The target is the regulatory protein RecX from an Acidobacteriota bacterium.

Target sequence: MSSTLDRRRGRKTEPGGPCSLALRWLARRPLTEAEIRKRLAGKGFSAADADRTVDDLVGRRLLDDDALALDFVVLRSSRLRLGKGRLMRELEQRGVDAGVADRAYRQAVESGELDPENLLRESVARRLQRDRDPTAASSRRIYNALLRAGFPAAELYAELKRQRAALDYLAEY

Starting binder sequence: NKLISELIGLLEDLIENIQLLIEFLKENAGDDDDDDDSSKIELKFYIEDIDEVYNEYVSVYKKYLKQ

The predicted pose of the binder on its target:
Amino acid sequence: MSSTLDRRRGRKTEPGGPCSLALRWLARRPLTEAEIRKRLAGKGFSAADADRTVDDLVGRRLLDDDALALDFVVLRSSRLRLGKGRLMRELEQRGVDAGVADRAYRQAVESGELDPENLLRESVARRLQRDRDPTAASSRRIYNALLRAGFPAAELYAELKRQRAALDYLAEY
Amino acid sequence: NKLISELIGLLEDLIENIQLLIEFLKENAGDDDDDDDSSKIELKFYIEDIDEVYNEYVSVYKKYLKQ
């Protein structure tokens, strides 16, 4: 009685229920707790079903927002040269708790997997290397591009100004 | 000419933003989920970056044509 009723209560395209469906999704890529809940809701499962499924997967260590956030921060900062602000916004949009995201970022910095000062310095240098005819407009454009990449405004401004001044001095020769 | 230099810089920025999008898509090419909203959310960030640079390019190009 109850096992048959539980399957029918799901009202879904997936006869194995919400846990089986979530496991198939997770087999393809890591997902956050929030993303699992959202996908289950989109398949017609109740919030109670989603909560039980997420709790089960977390207990089995098949969902782990801390591990996901750490991997995300390390990979995106190194591959895509994204600064802290962008990394935090993207994790938030994926439904990762702000405390979890901040902890993952601090852990990446403490372990040496992410060097924020060097990342900023290199990102500014790459942009300036291509700026063949420096103007106020080109400097503003570079600043805005790196601000969108998530680098903190004050540190970005100072680094851009420092490197620009060095290049202006060398160009006099 | 300052406007031409600015257009070149904007085109270089556009190319870089497109290259970043391509790199993102390559990372997600093996992840073929029908309902993957997280990839769509992240894709939006790259599209917005491209759109902003393109709009600035068009604005500067219009100034150049008015010379």

Every structure and outcome here is a computer prediction, and none has been confirmed by experiment.

## Variant 1: S39A and F45E

Ser39 and Phe45 lie in the binder's second helix. Their contacts are unknown, because the starting design, the current lead by default, cannot be placed reliably on the target. With S39A and F45E, is predicted binding weaker or stronger?

Weaker. The variant has no dependable placement either, so contacts cannot explain the drop, and both substitutions are discarded.

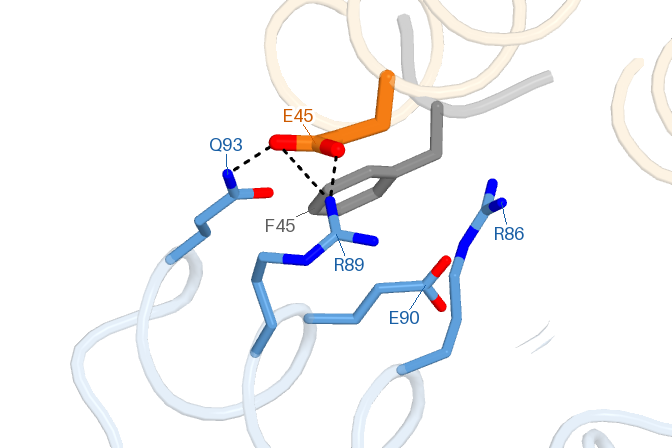
F45E is shown near the target's Arg86, Arg89, Glu90 and Gln93, with the old side chain gray, the new one orange and target residues blue. Only one of the repeated predictions is pictured each time, with dashes for its possible hydrogen bonds; the text counts only contacts that most of the models share.

## Variant 2: E42Y and F45R

Glu42 and Phe45, both in the binder's second helix, have no established contacts. Is the E42Y and F45R variant predicted to bind worse than the current lead?

No, they are comparable. Removing a negative charge and adding a positive one leaves the binder's position just as uncertain, and neither substitution is kept.

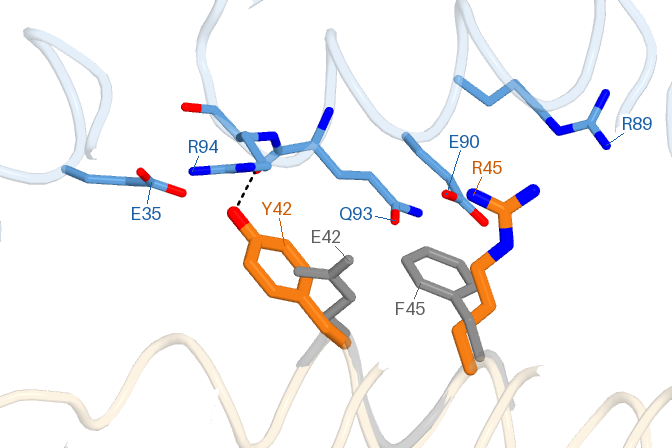
E42Y and F45R are shown with the target's Glu35, Arg89, Glu90, Gln93 and Arg94, the old binder superimposed on the new pose.

## Variant 3: L20N

Leu20, in the binder's first helix, likewise has no known partner. True or false: the L20N variant and the current lead are predicted to bind about equally.

False; the variant is predicted to bind better. The binder now takes a credible position, with Asn20 resting against the target's Leu80. A small polar side chain may suit this spot better than leucine, though that contact alone does not explain why the whole binder settles. L20N is carried forward.

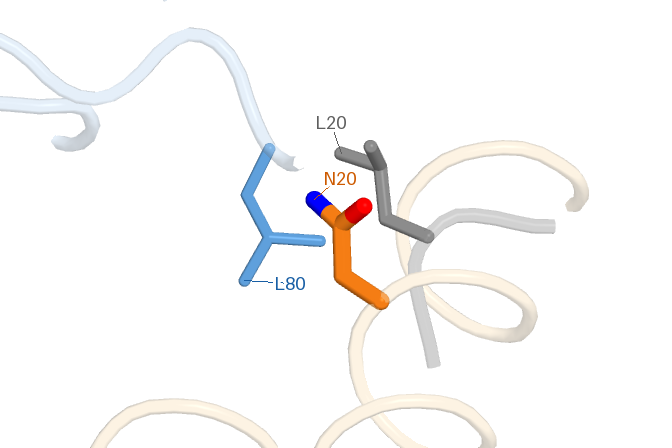
L20N is shown beside the target's Leu80.

## Variant 4: N28Y and D33E

The binder's Asn28, at the end of the first helix, hydrogen-bonds to the target's Arg29. Asp33, in the binder's loop, hydrogen-bonds to the target's Trp25. Could N28Y and D33E cost the binder some of its predicted grip?

No, the modelled grip tightens. Tyr28 lies against Arg29, while Glu33 leans on Trp25 and forms a salt bridge with the target's Lys43. The binder's Asp35 and Asp36 lose their salt bridges, but its Glu6 gains one with the target's Arg141. A broad ring against arginine and a longer acid reaching lysine could each help, so neither gets sole credit. Both are kept.

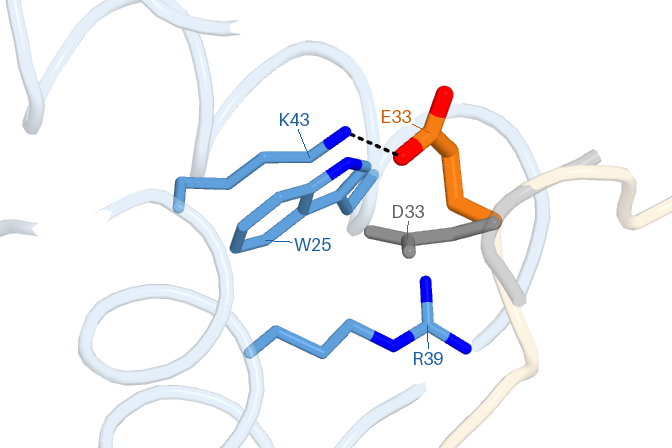
D33E is shown with the target's Trp25, Arg39 and Lys43.

## Variant 5: D13F

Asp13, in the binder's first helix, touches the target's Arg127 and forms salt bridges with it and with Arg130. Does D13F make predicted binding weaker or stronger?

Weaker. Phe13 touches both arginines but cannot pair with their charges. This site appears to value a negative charge above added bulk, and Asp13 stays.

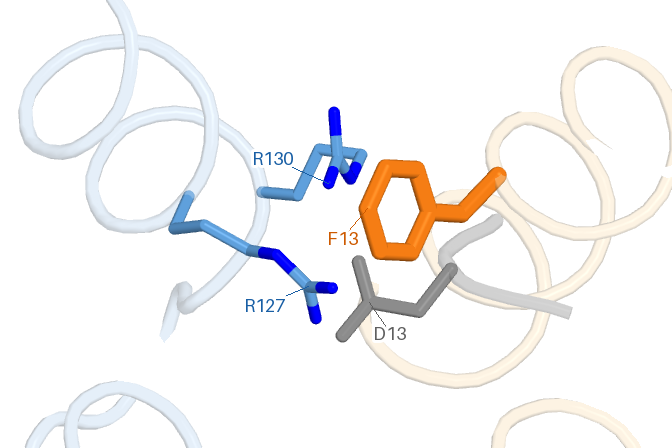
D13F is shown with the target's Arg127 and Arg130.

## Variant 6: D31E and Y46N

Asp31, in the binder's loop, forms salt bridges with the target's Arg29 and Arg39. Tyr46, in the second helix, hydrogen-bonds to the target's Arg76 and Glu90 and nestles against Leu80 and Glu90. Is the D31E and Y46N variant predicted to bind worse than the current lead?

Yes, far worse, and the binder can no longer be placed reliably. D31E preserves the charge, whereas Y46N removes the ring and the reach of its hydroxyl. That makes Y46N the likelier cause, although the pair is not separated. Both are discarded.

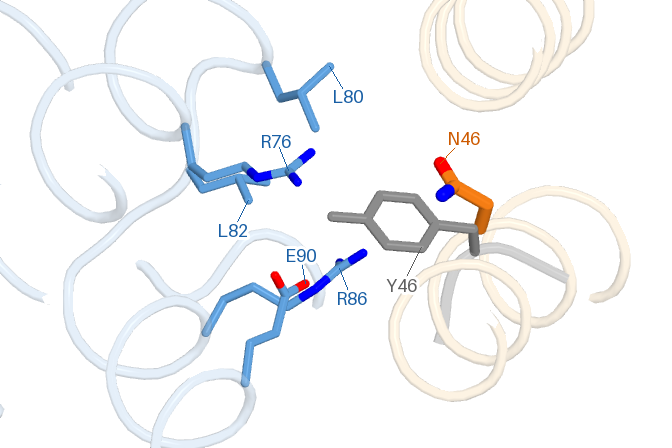
Y46N is shown with the target's Arg76, Leu80, Leu82, Arg86 and Glu90.

## Variant 7: F45Y

The binder's Phe45 lies across the target's Arg86, Arg89, Glu90 and Gln93. True or false: the F45Y variant and the current lead have about the same predicted affinity.

True, about the same. Tyr45 stays against Glu90 and Gln93 but loses touch with the arginines, and its hydroxyl finds no hydrogen bond. Either ring seems adequate, and Phe45 is retained.

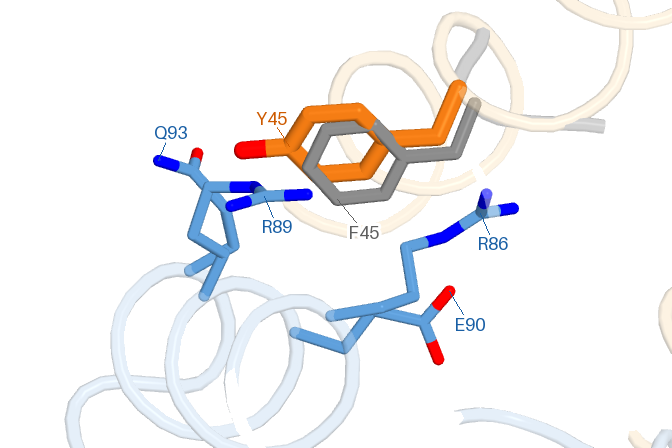
F45Y is shown with the target's Arg86, Arg89, Glu90 and Gln93.

## Variant 8: K63R

Lys63, late in the binder's second helix, makes no lasting contact with the target. Could K63R loosen the predicted grip?

No, the modelled grip stays as before. Arg63 also finds no steady partner, as might be expected when one positive side chain replaces another outside the interface. The current lead is unchanged.

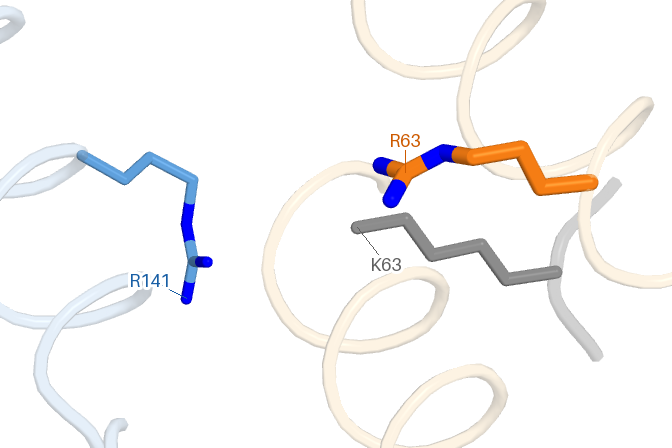
K63R is shown with the target's Arg141.

## Variant 9: E42Y

The binder's Glu42 forms salt bridges with the target's Arg76 and Arg94, but it also sits near the target's like-charged Glu35. With E42Y alone, is predicted binding weaker or stronger?

Neither. Tyr42 settles against the target's Phe72, Glu90 and Arg94, while the binder's Glu6 loses its salt bridge to Arg141. New packing and relief from repulsion may roughly offset the lost charge pairs. The substitution is not kept.

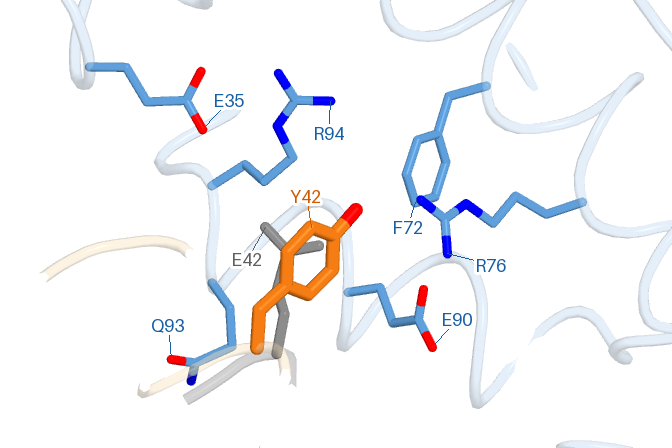
E42Y is shown with the target's Glu35, Phe72, Arg76, Glu90, Gln93 and Arg94.

## Variant 10: G9A and F24H

In the binder's first helix, Gly9 only grazes the target's Arg130, and Phe24 rests on the target's Arg76. Is the G9A and F24H variant expected to bind worse than the current lead?

No, it is predicted to bind far better. Ala9 still just brushes Arg130, but His24 hydrogen-bonds to Arg76, and the binder's Asn20 gains a hydrogen bond to the backbone of the target's Leu80. In the loop, the binder's Asp35 takes over from Glu33 at the target's Trp25.

Histidine offers a ring with hydrogen-bonding nitrogens, and alanine generally steadies a helix better than glycine. Either or both may account for the gain, and both are carried forward.

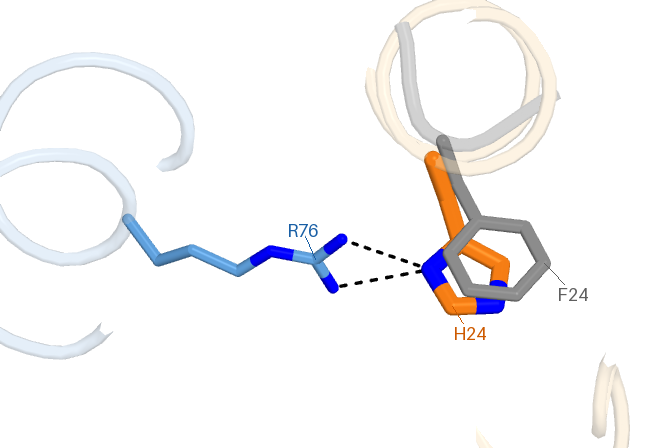
F24H is shown beside the target's Arg76.

## Variant 11: E27R and E52D

The binder's Glu27, in the first helix, forms salt bridges with the target's Arg76 and Arg94. Glu52, in the second helix, touches the target's Arg148. True or false: with E27R and E52D, predicted binding about matches that of the current lead.

False; it is far worse. Arg27 brings positive charge close to the target's Arg76 and Arg79, and the binder's Asn20 loses its hydrogen bond to the Leu80 backbone. Asp52 gains a salt bridge with Arg148, so the charge reversal at position 27 is the more plausible cause, though it is not tested alone. Neither substitution is kept.

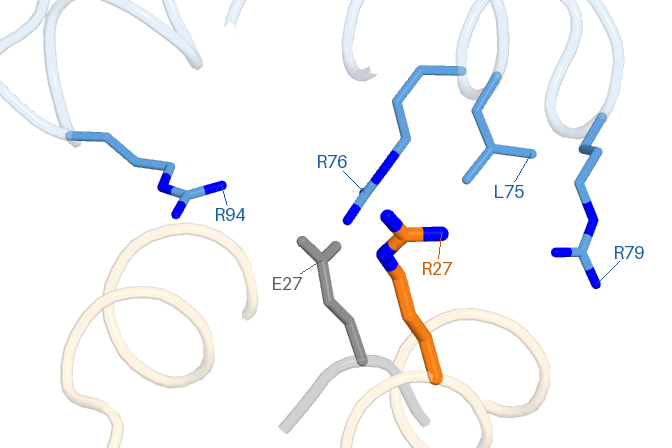
E27R is shown with the target's Leu75, Arg76, Arg79 and Arg94.

## Variant 12: E56D

Glu56, in the binder's second helix, lies against the target's Arg141 and forms a salt bridge with it. Could E56D cost the binder some of its predicted hold?

No, the computed hold is about the same. The shorter Asp56 still touches Arg141 but loses the salt bridge, and a few contacts elsewhere lapse. This charge pair seems dispensable, perhaps because the binder's Glu6 also pairs with Arg141. Glu56 remains.

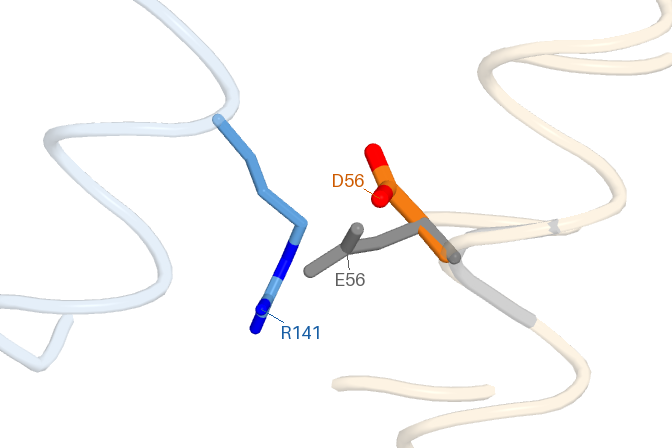
E56D is shown beside the target's Arg141.

## Variant 13: D36E

Asp36, in the binder's loop, makes only glancing contact with the target's Lys38, Arg39 and Gly42. Does D36E weaken or strengthen predicted binding?

Neither. Glu36 has no consistent partner despite its extra length. The position probably contributes little with either acid, and the current lead stands.

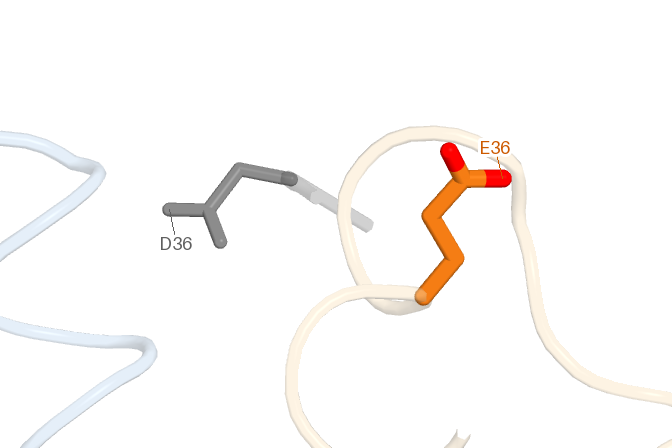
D36E is shown with the old binder superimposed on the new pose and no target residue near enough to draw.

## Variant 14: E12D and E16K

In the binder's first helix, Glu12 touches the target's Arg130 and forms a salt bridge with Arg132. Glu16 forms salt bridges with the target's Arg81, Arg126 and Arg130. Is the E12D and E16K variant predicted to bind worse than the current lead?

Yes, far worse, and its position on the target becomes uncertain. E16K would put a positive charge into an arginine cluster, which seems more disruptive than shortening the acid at position 12, although their effects cannot be separated. Both are discarded.

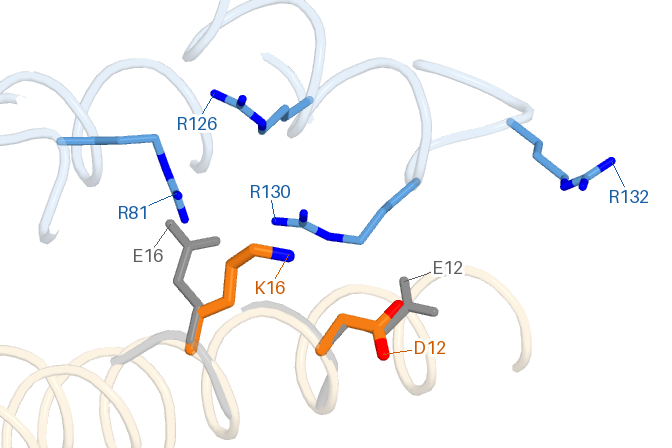
E16K and E12D are shown with the target's Arg81, Arg126, Arg130 and Arg132.

## Variant 15: E16G and E52D

The binder's Glu16 pairs with the target's Arg81, Arg126 and Arg130, and its Glu52 touches Arg148. True or false: the variant with E16G and E52D is predicted to bind about as well as the current lead.

False; it is predicted to bind worse. Gly16 keeps no steady contact, while Asp52 again forms a salt bridge with Arg148. Losing the charge at position 16 is the likely reason, and glycine may also loosen the helix. Still, E52D is never tested alone and cannot be cleared. Neither is kept.

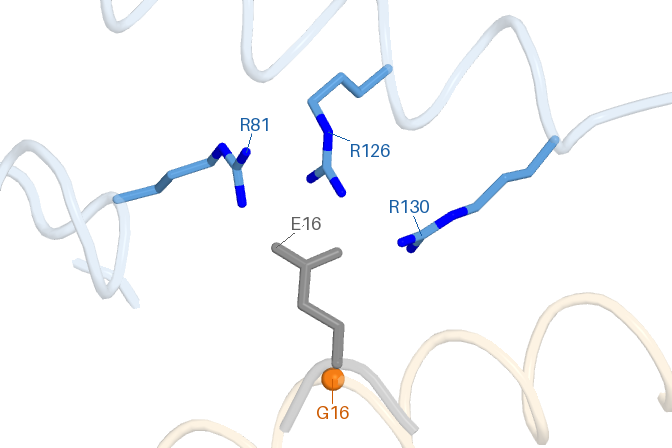
E16G is shown with the target's Arg81, Arg126 and Arg130.

## Variant 16: E6L

Glu6, early in the binder's first helix, rests against the target's Arg141 and forms a salt bridge with it. Could E6L weaken the predicted grip?

No, the modelled grip holds as before. Leu6 stays in contact with Arg141 without the charge. Packing may be enough here, particularly with the binder's Glu56 still available to pair with that arginine. The current lead keeps Glu6.

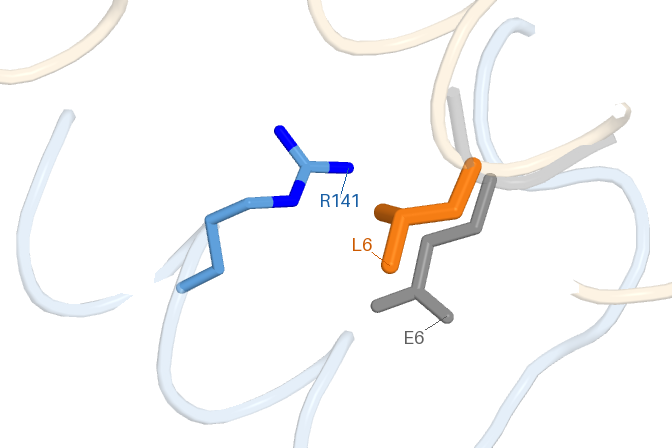
E6L is shown beside the target's Arg141.

## Variant 17: E42I

In the current lead, the binder's Glu42 touches only the target's Gln93, without its earlier salt bridges. With E42I, is predicted binding weaker or stronger?

Stronger. Ile42 fits against the target's Glu90, Gln93 and Arg94. In the loop, the binder's Glu33 replaces Asp35 at the target's Trp25 and Arg39. A compact nonpolar side chain may suit the carbon-rich stems of the residues around position 42 better than an unpaired acid does. Tyrosine brought no gain here, but it is bulkier and replaced a glutamate that still had salt bridges. E42I is carried forward.

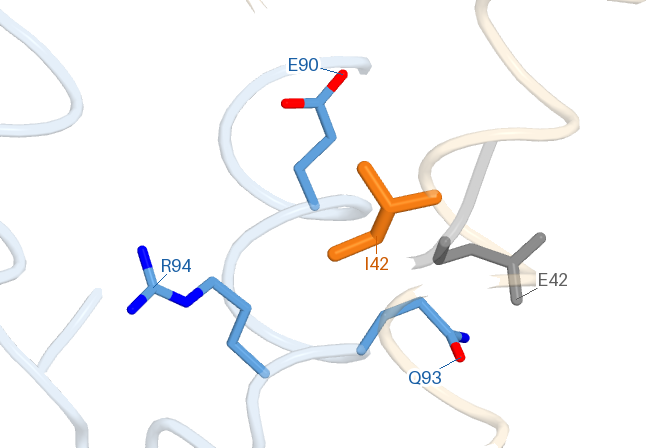
E42I is shown with the target's Glu90, Gln93 and Arg94.

## Variant 18: E23I and E56D

Glu23, in the binder's first helix, leans on the target's Leu80, and Glu56 forms a salt bridge with the target's Arg141. Is the E23I and E56D variant predicted to bind worse than the current lead?

No, the two are comparable. Ile23 keeps the Leu80 contact, and Asp56 again touches Arg141 without a salt bridge. At the target's Asp133, the binder's Lys2 gains a salt bridge as its Ser5 lets go. E56D made little difference alone, which suggests that isoleucine at position 23 adds little as well. Neither is kept.

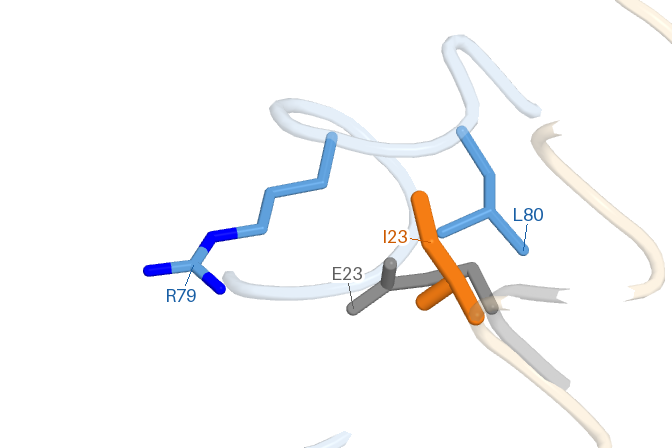
E23I is shown with the target's Arg79 and Leu80.

## Variant 19: E12Y

The binder's Glu12 now touches the target's Arg130 with no salt bridge. True or false: the E12Y variant and the current lead are predicted to bind about equally.

True, about equally. Tyr12 keeps the Arg130 contact, with small gains and losses elsewhere. Position 12 apparently does not need a charge, and the substitution is not adopted.

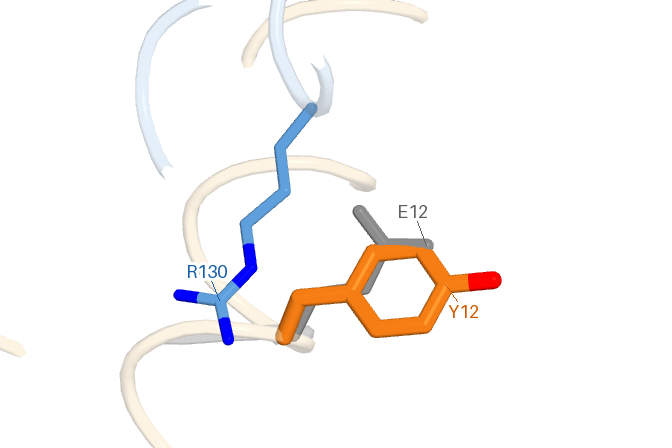
E12Y is shown beside the target's Arg130.

## The resulting design

The best design overall is variant 17, which carries G9A, L20N, F24H, N28Y, D33E and E42I. It is predicted to bind far better than the starting design, with a confidently modelled interface.

Final binder sequence: NKLISELIALLEDLIENIQNLIEHLKEYAGDDEDDDDSSKIILKFYIEDIDEVYNEYVSVYKKYLKQ

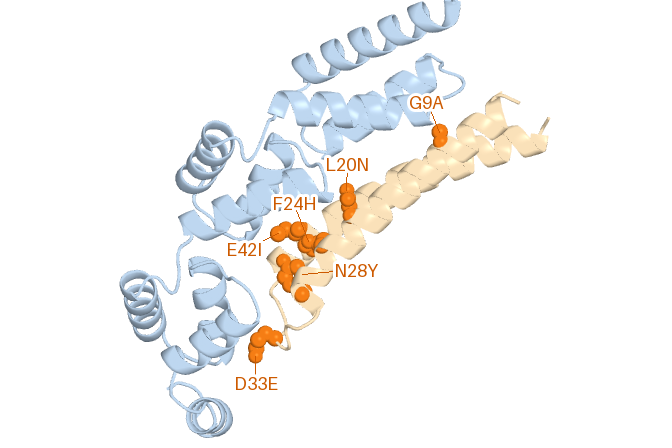
The whole final complex is shown with the target pale blue, the binder pale orange and side chains that differ from the start as orange spheres.

## What RecX wants from a binder

The predictions favor acids facing this arginine-rich surface. On the binder's first helix, Asp13 pairs with the target's Arg127 and Arg130, Glu16 with Arg81, Arg126 and Arg130, and Glu27 with Arg76. The evidence is most direct for Asp13, the only one of these changed alone.

Near the target's Leu80 and Arg76, the predictions favor hydrogen bonding: the binder's Asn20 to the Leu80 backbone, His24 to Arg76, and Tyr46 to Arg76 and Glu90. His24 arrives together with the helix-friendly Ala9, so they share the credit. Around the target's Glu90 and Gln93, the favored side chains are a compact nonpolar one at binder position 42 and an aromatic ring at 45.

The binder's Tyr28 lies against the target's Arg29, and its loop acids Asp31, Asp32 and Glu33 meet the target's Arg28, Arg29, Arg39 and Lys43, though loop contacts shift between variants. The binder's Glu48 and Asp49 pair with the target's Arg148, and Asp49 also with Arg86, but neither is tested. Binder positions 6, 12, 23, 36, 56 and 63 each tolerate a substitution without predicted gain.

The predictions argue against removing the charge at binder positions 13 or 16, placing a positive side chain at 16 or 27, or shrinking Tyr46. Apart from position 13, these warnings rest on paired substitutions.